Nanobody recognition of regulator of ribonuclease activity B

Regulator of ribonuclease activity B is a small protein of Gammaproteobacteria that modulates the enzyme RNase E. The site considered here covers one face and an exposed edge of its beta sheet, together with nearby helices and loops, and it mixes acidic side chains with hydrophobic patches.

Target sequence: MTWPNDADGDVMRRLQNAGFDFSKKYKVDFNIDFDHWPLDKSEVQRILSLYPTAEFINPDEEDRKNGITTGYVLLVFNSEVSYEYVIATQKSLSQEMSVIGGVCESWGVMHG

Starting nanobody sequence: DVQLVESGGGLVHPGGSLRLSCAASGRTYILRNMGWFRQAPGKDREFVAAIRRRGRWTYYADSVQGRFTISRDNDKNSVYLQMNSLKPEDTAVYYCAAEPRRSFYYFELSADYWGRGTQVTVSS

A model of the two together, with the target as the first chain:
């Protein structure tokens, strides 16, 4: 398979070289960062209405000591991994969350 | 930088239990995902379990699902693997592994920090 010469295309090439099985479904993590934290009740409710299983991850004491004062929202989807899927999902999540200051620029898979 | 030290390995009979511990030291703040891999003699290293720094999600290889439980204590910078109903095929050196912060991750290949391993032997 061939992918664009960009950061996510580079990831797909690394996965291919490592023998990743693109035909399987995985728990695919998407992390949404916000320009403010905590989220207020209406923001939380907005996210839960779209994604009922969303997990809201607060910074801990060690994070705060190191200048990390915002949390993030974790979404986990069961899906095949493809360039098109991760690009579309990050873009869709970023568009949906932009109205409340959110952006999705991080994703991953724990194991294959 | 970051150092990982495993403990809790040993010899146990089939059906028995062991609890592995992995203590992280150094710049532990940079770690995101942590987990366990294992390697039996003559075989490739394989994924066992992983856990995020925070949140409720845990991840297991199919071969250990339901028997092993991973947990994490961030105050002690430690991760644990409770291994129940052990089988001879669980015999291996178990390695603690950790991944630094990344915008993309695939823990099986992106774990940069590794312990020296602890031997687990399941034998009659």
């Amino acid at each position: 398979m061939t992918w664009p010469n960009d950061a996510d295309g580079d990831v797909m090439r690394r996965l291919q070289n490592a023998g990743f099985d693109f035909s399987k479904k995985y728990k695919v993590d998407f992390n949404i960062d916000f320009d403010h934290w905590p989220l207020d009740k209406s923001e939380v409710q907005r996210i839960l209405s779209l994604y009922p299983t969303a997990e809201f991850i607060n910074p801990d004491e060690e994070d705060r000591k190191n200048g990390i004062t915002t949390g993030y929202v974790l979404l986990v989807f069961n899906s095949e991994v493809s360039y098109e899927y991760v690009i579309a999902t990050q873009k869709s999540l970023s568009q949906e969350m932009s109205v409340i200051g959110g952006v999705c620029e991080s994703w991953g898979v724990m194991h294959g | 930088d970051v150092q990982l030290v495993e403990s809790g390995g040993g010899l146990v009979h089939p059906g028995g239990s062991l609890r592995l511990s992995c203590a992280a030291s150094g710049r532990t703040y940079i770690l995101r995902n942590m987990g366990w891999f294992r390697q039996a003699p003559g075989k490739d290293r394989e994924f066992v379990a992983a856990i995020r720094r925070r949140g409720r999600w845990t991840y297991y290889a199919d071969s250990v699902q339901g028997r092993f439980t991973i947990s994490r204590d961030n105050d002690k910078n430690s991760v644990y693997l409770q291994m129940n109903s052990l089988k001879p095929e669980d015999t291996a050196v178990y390695y603690c592994a950790a991944e630094p912060r990344r915008s993309f991750y695939y823990f099986e290949l992106s774990a940069d920090y590794w312990g020296r391993g602890t031997q687990v032997t399941v034998s009659s």

Residues are numbered sequentially along each chain, not by an antibody scheme. All structures here are models, and every effect on binding is computed from them, not measured. At the outset, the binder's CDR1 meets the target helix bearing Glu62 and Asn66, CDR2 lies across the sheet, and CDR3 pairs its backbone with the target's edge from Trp107 to Met110. Each trial is compared with the parent sequence, meaning the best design up to that point.

In the first trial, binding to the target after Arg32Tyr is predicted to be reduced. The binder's Arg32, in CDR1, has no steady contact with the target, yet exchanging its flexible, charged side chain for an aromatic ring leaves the complex without a reliable model. The contacts do not explain the loss. The starting design remains the parent sequence.

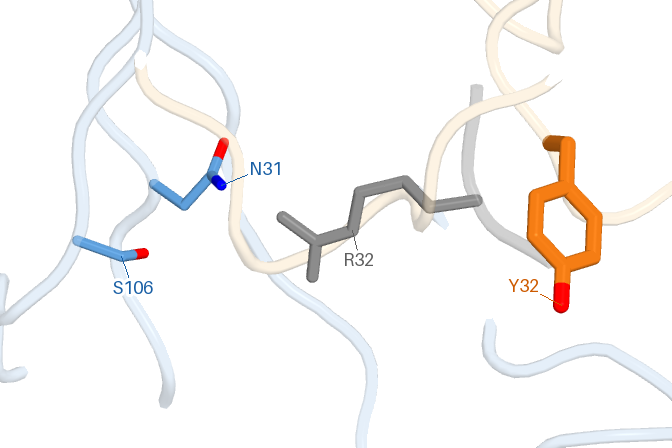
Arg32Tyr is shown near target Asn31 and Ser106, with the old side chain in gray, the new one in orange and target residues in blue. Here and below, any dashes link polar atoms that lie close in one sampled model; some don't hold up in repeat predictions, and the text doesn't count them.

Once Tyr29Phe is in the sequence, predicted affinity is lower. Tyr29 of CDR1 rests against target Glu62 and Asn66, and its backbone hydrogen bonds to Glu62. Phenylalanine lacks only the hydroxyl, which suggests that a polar group on the ring suits this polar helix, although the variant cannot be placed with enough certainty to check. Tyrosine stays.

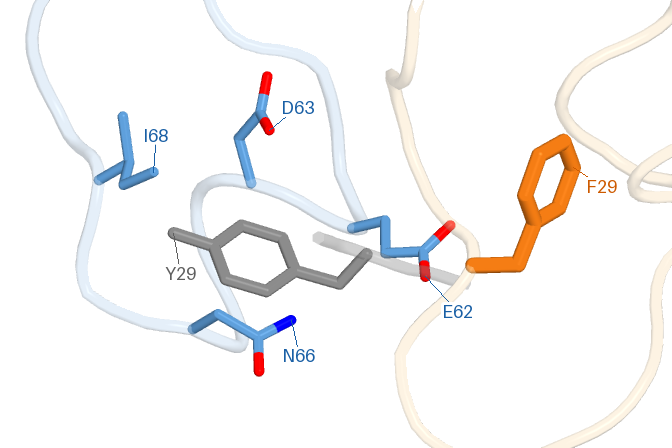
Tyr29Phe is overlaid on the parent pose beside target Glu62, Asp63, Asn66 and Ile68.

The Tyr59Ile mutation is predicted to compromise affinity for the target. In CDR2, Tyr59 lies against target Lys27 and Met110 and hydrogen bonds to Asp29. Isoleucine offers neither a flat ring nor a hydroxyl, a plausible reason why no convincing bound arrangement emerges. The mutation is dropped.

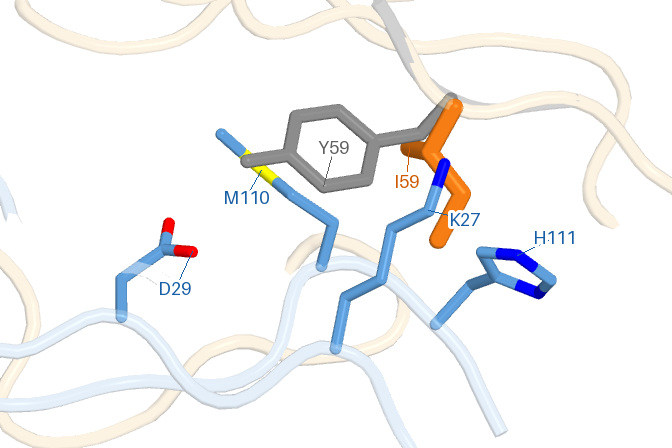
Tyr59Ile is overlaid on the parent pose among target Lys27, Asp29, Met110 and His111.

Incorporating Arg32Gln/Ala50Phe/Ser103Pro/Tyr105Ile is expected to reduce affinity. In the parent's CDR3, Ser103 pairs its backbone with target Trp107, and Tyr105 covers the edge strand while hydrogen bonding to target Asp29. Proline has no amide hydrogen for strand pairing, and isoleucine cannot supply the bond to Asp29. Phenylalanine may also crowd the spot where Ala50 of CDR2 grazes target Met110. The variant's pose is uncertain and the causes cannot be separated. None of the mutations is kept.

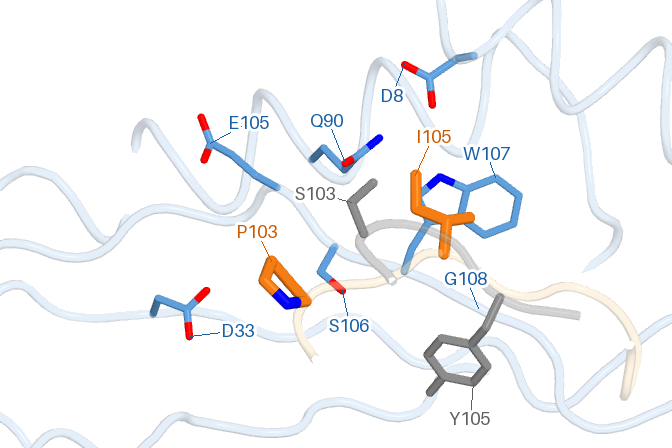
Tyr105Ile and Ser103Pro are overlaid on the parent pose near target Glu105, Ser106, Trp107 and Gly108.

Binding after Tyr29Ser/Arg53Gly is predicted to be weaker. Serine removes the CDR1 ring that leans on target Glu62 and Asn66, while glycine removes the CDR2 charge that pairs with target Asp60. Either loss could matter, and the model settles on no clear orientation. The parent sequence stands.

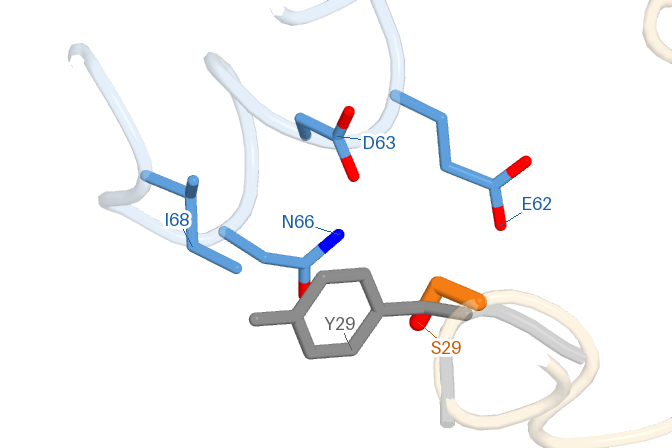
Tyr29Ser is overlaid on the parent pose beside target Glu62, Asp63, Asn66 and Ile68.

Once Tyr29Trp/Gly55Pro/Phe107His/Leu109Arg is in the sequence, computed affinity is about the same. The binder shifts its pose. Its Trp29 still touches target Asn66 but leaves Glu62, and Pro55 in CDR2 gains packing against target Ile57 and Leu74. In CDR3, His107 meets target Ala18, giving up the backbone pairing with Val109 and the contact with Met110, while the binder's Arg109 leaves target Ala18 and hydrogen bonds to Arg14 and Asn17. The binder's Asn33, Phe47 and Arg52 also lose packing. Gains and losses seem to cancel, and the parent sequence is retained.

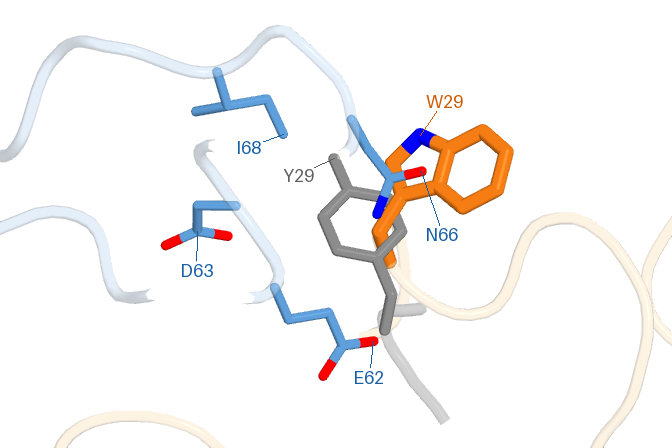
Tyr29Trp is shown with target Glu62, Asp63, Asn66 and Ile68.

The Gly55Ser/Ser103Lys/Phe104Arg/Tyr106Val mutations are predicted to boost affinity greatly. The binder's Ser55 hydrogen bonds to target Glu55, which glycine only brushes. In CDR3, Lys103 preserves the backbone bonds to the edge strand and adds a salt bridge to target Glu105. Its neighbor Arg104 still lies against target Val11 and Trp107, as phenylalanine does, but also reaches Ala7 and pairs with Asp8. The smaller Val106 keeps contact with target Leu15 and Val109 while giving up Phe20 and His111. Matching acidic groups without disturbing the strand pairing probably accounts for the gain, though no mutation can be credited alone. This variant becomes the parent sequence.

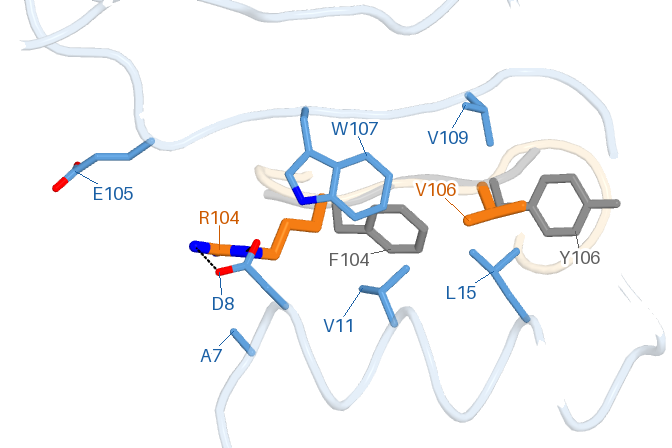
Phe104Arg and Tyr106Val are shown with target Ala7, Asp8, Val11, Leu15, Trp107 and Val109.

Incorporating Trp57Thr/Ser110Asp is expected to raise affinity. Trp57 of CDR2 spreads over target Lys27, Glu55, Leu74 and Val76, whereas threonine simply hydrogen bonds to Glu55. In CDR3, Asp110 turns a glancing contact with target Arg14 into a salt bridge. The large ring is apparently dispensable here, or else the new charge pair outweighs its loss. Both mutations are carried forward.

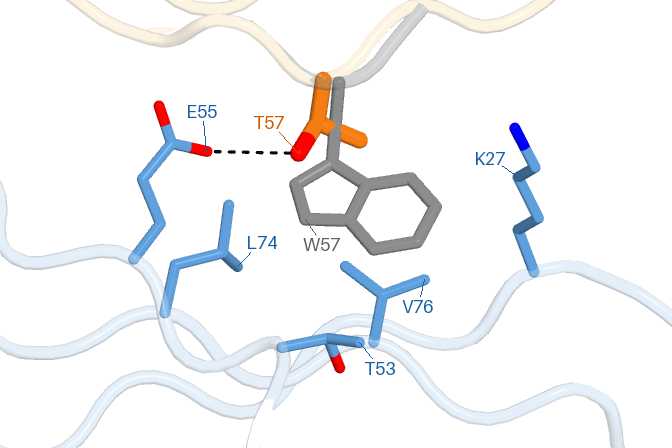
Trp57Thr is shown with target Lys27, Thr53, Glu55, Leu74 and Val76.

Binding to the target after Ser55Ile/Arg56Pro/Tyr105Asn/Phe107Tyr is predicted to be sharply reduced. The parent's CDR2 holds target Glu55 through the Ser55 side chain and the Arg56 backbone, and isoleucine and proline remove those donors. In CDR3, Asn105 lacks the ring that covers the edge strand, and Tyr107 adds a hydroxyl to the ring that meets target Met110. With no trustworthy pose for the variant, these remain possible causes only. The set is discarded.

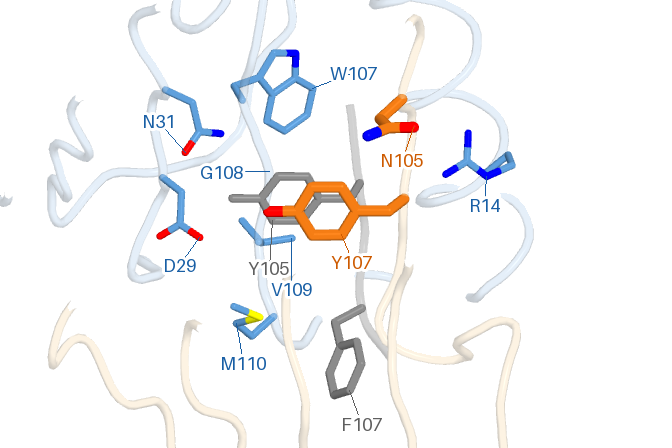
Tyr105Asn and Phe107Tyr are overlaid on the parent pose near target Arg14, Asp29, Asn31 and Trp107 through Met110.

Once Arg52Ile is in the sequence, predicted affinity is higher. Arg52 of CDR2 forms a salt bridge with target Asp29 and hydrogen bonds to Asn31 and Tyr72. Isoleucine surrenders these and sits against target Leu74 and Met110, while the binder's Arg32 takes over the bonds to Asn31 and Tyr72. The binder's Tyr29 also gains contact with target Ile68, as its Arg101 lets go of Ile68 and Asp63. A nonpolar side chain probably suits this hydrophobic spot, since another arginine can serve the polar groups nearby. Ile52 joins the parent sequence.

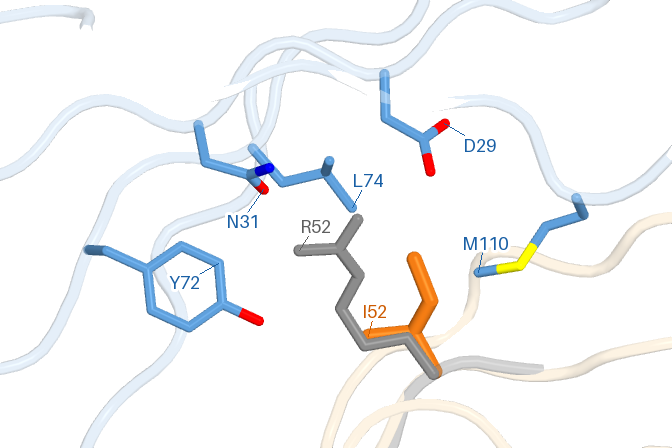
Arg52Ile is shown with target Asp29, Asn31, Tyr72, Leu74 and Met110.

The Asn33Ala mutation is predicted to compromise affinity severely. Asn33 of CDR1 touches target Met110, and alanine makes no lasting contact. The effect spreads: the binder's Arg32 loses its bond to target Asn31, and its Tyr29 loses the bond to Asn66 and the contact with Ile68. New contacts from binder Thr28 and Arg54 evidently do not compensate. Asparagine may help position the whole loop, and it is retained.

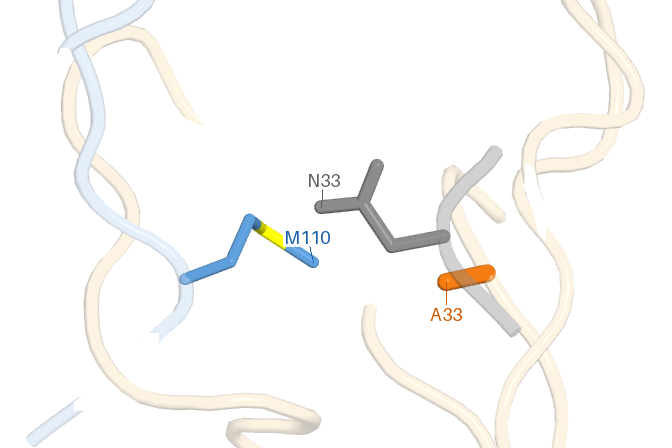
Asn33Ala is shown beside target Met110.

Incorporating Tyr29His/Arg32Leu/Arg56His/Tyr59Val is expected to reduce affinity greatly. The binder's His29 keeps the tyrosine's contacts except that with target Ile68. Elsewhere, Leu32 cannot hydrogen bond to target Asn31 or Tyr72, His56 scarcely reaches target Glu55, which arginine holds in a salt bridge, and Val59 loses the bond to target Asp29. The binder's framework also loosens its hold on target Met110 and His111. The combined loss of polar contacts is a likely cause, and the parent sequence is unchanged.

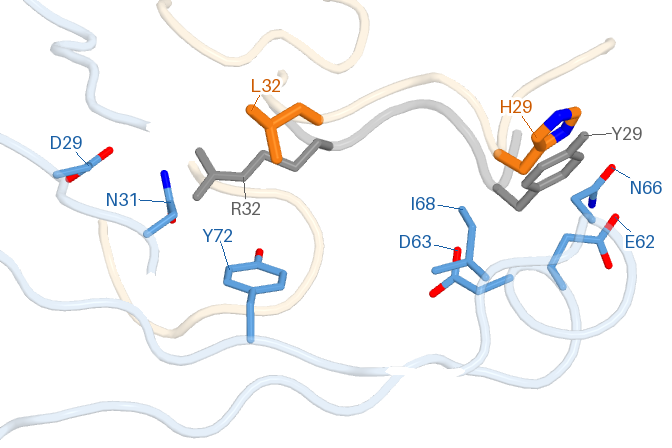
Tyr29His and Arg32Leu are shown with target Asn31, Glu62, Asn66, Ile68 and Tyr72.

Binding after Asn33Trp is predicted to be weaker. Despite its size, tryptophan finds no stable partner to replace the asparagine's contact with target Met110. The binder's Ala50 also leaves Met110, and its Arg32 releases target Asn31 and Tyr72. Since both a smaller and a larger residue unsettle Arg32, position 33 appears to need a close fit that supports its neighbor. Asparagine again stays.

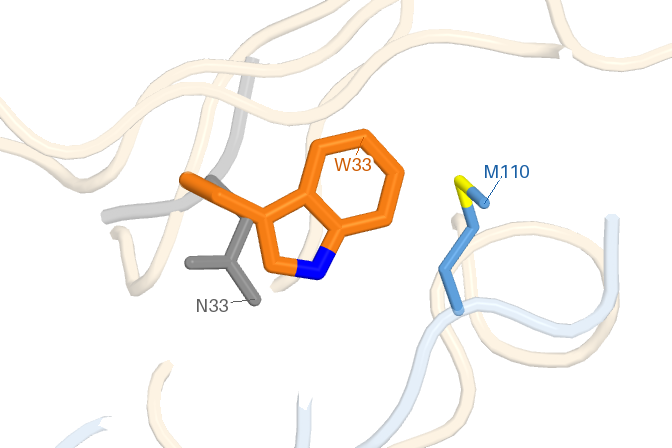
Asn33Trp is shown beside target Met110.

Once Ser55Ala/Thr57Ser/Tyr105Asp/Phe107Glu is in the sequence, computed affinity is far lower. In CDR2, alanine removes a hydroxyl that bonds to target Glu55, though Ser57 retains one. In CDR3, carboxylates replace the rings that cover the edge strand and target Met110, and Asp105 would face target Asp29. Lost packing and charge repulsion are reasonable inferences, but no dependable pose is available to confirm them. The mutations are not kept.

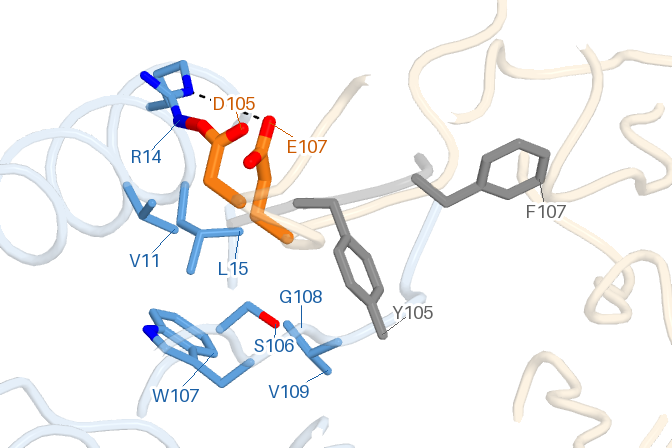
Tyr105Asp and Phe107Glu are shown with target Val11, Arg14, Leu15 and Ser106 through Val109.

The Arg56Ser/Tyr59Trp/Tyr105Leu/Asp110Tyr mutations are predicted to weaken affinity greatly. The binder's Ser56 and Tyr110 still reach target Glu55 and Arg14, respectively, but with hydrogen bonds in place of salt bridges. Its Trp59 and Leu105 both lose the bond to target Asp29, which now pairs with binder Arg32, and Leu105 retains only its backbone pairing. This suggests that strand pairing needs support from well-matched side chains, although the individual contributions are unresolved. The parent sequence stands.

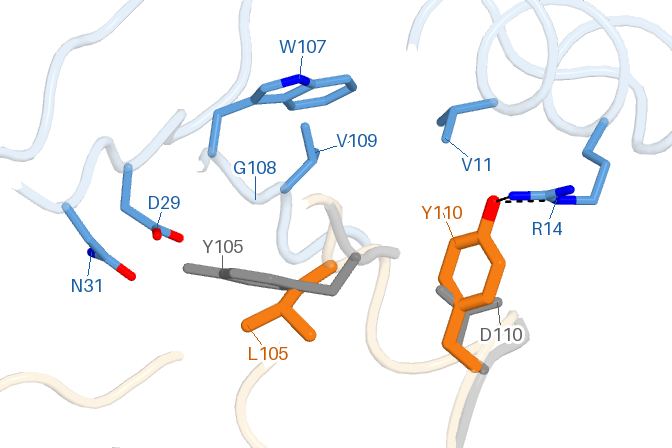
Tyr105Leu and Asp110Tyr are shown with target Arg14, Asp29, Asn31 and Trp107 through Val109.

Incorporating Tyr29Phe/Ser55Asn is expected to reduce affinity sharply. In this parent sequence, Tyr29 hydrogen bonds to target Asn66, which a phenylalanine side chain cannot do, and Ser55 bonds to target Glu55, where the longer asparagine may fit poorly. The variant's placement is uncertain. The result agrees with the earlier trial of Tyr29Phe alone but does not isolate Ser55Asn. Neither is adopted.

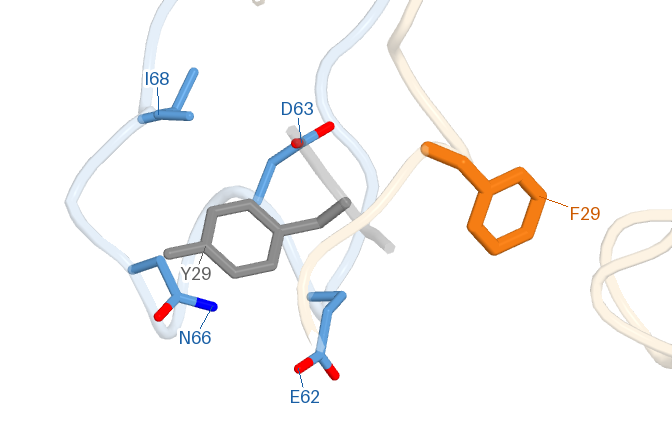
Tyr29Phe is overlaid on the parent pose near target Glu62, Asp63, Asn66 and Ile68.

The best design overall carries Arg52Ile/Gly55Ser/Trp57Thr/Ser103Lys/Phe104Arg/Tyr106Val/Ser110Asp. It is predicted to bind far better than the starting nanobody, and its interface is modelled with confidence.

Final sequence: DVQLVESGGGLVHPGGSLRLSCAASGRTYILRNMGWFRQAPGKDREFVAAIIRRSRTTYYADSVQGRFTISRDNDKNSVYLQMNSLKPEDTAVYYCAAEPRRKRYVFELDADYWGRGTQVTVSS

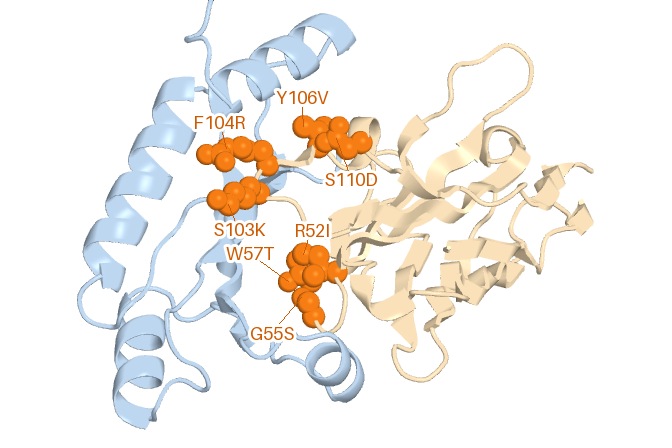
The whole final complex is shown with the target in pale blue, the binder in pale orange and the side chains that differ from the start as orange spheres.

The predictions favor a binder whose CDR3 pairs with the target's sheet edge through the backbone of positions 103, 105, 107 and 108, with tyrosine at 105 and phenylalanine at 107 covering the adjoining surface. Around this strand they favor local charge matching, seen in combined mutations: basic residues at 103 and 104 for target Glu105 and Asp8, and an acidic one at 110 for target Arg14. In CDR2, the preferred pattern is a hydrophobic residue at 52 against target Leu74 and Met110, arginines at 53 and 54 near target Asp60, small hydroxyl side chains flanking Arg56 around target Glu55, and tyrosine at 59 for target Asp29. In CDR1, it is Tyr29, Arg32 and Asn33, where every single substitution tried lowers predicted affinity. The models argue against removing the hydroxyl of binder Tyr29, replacing Tyr59 or resizing Asn33, and against combinations that strip the ring from position 105 or trade the salt bridges at 56 and 110 for neutral contacts.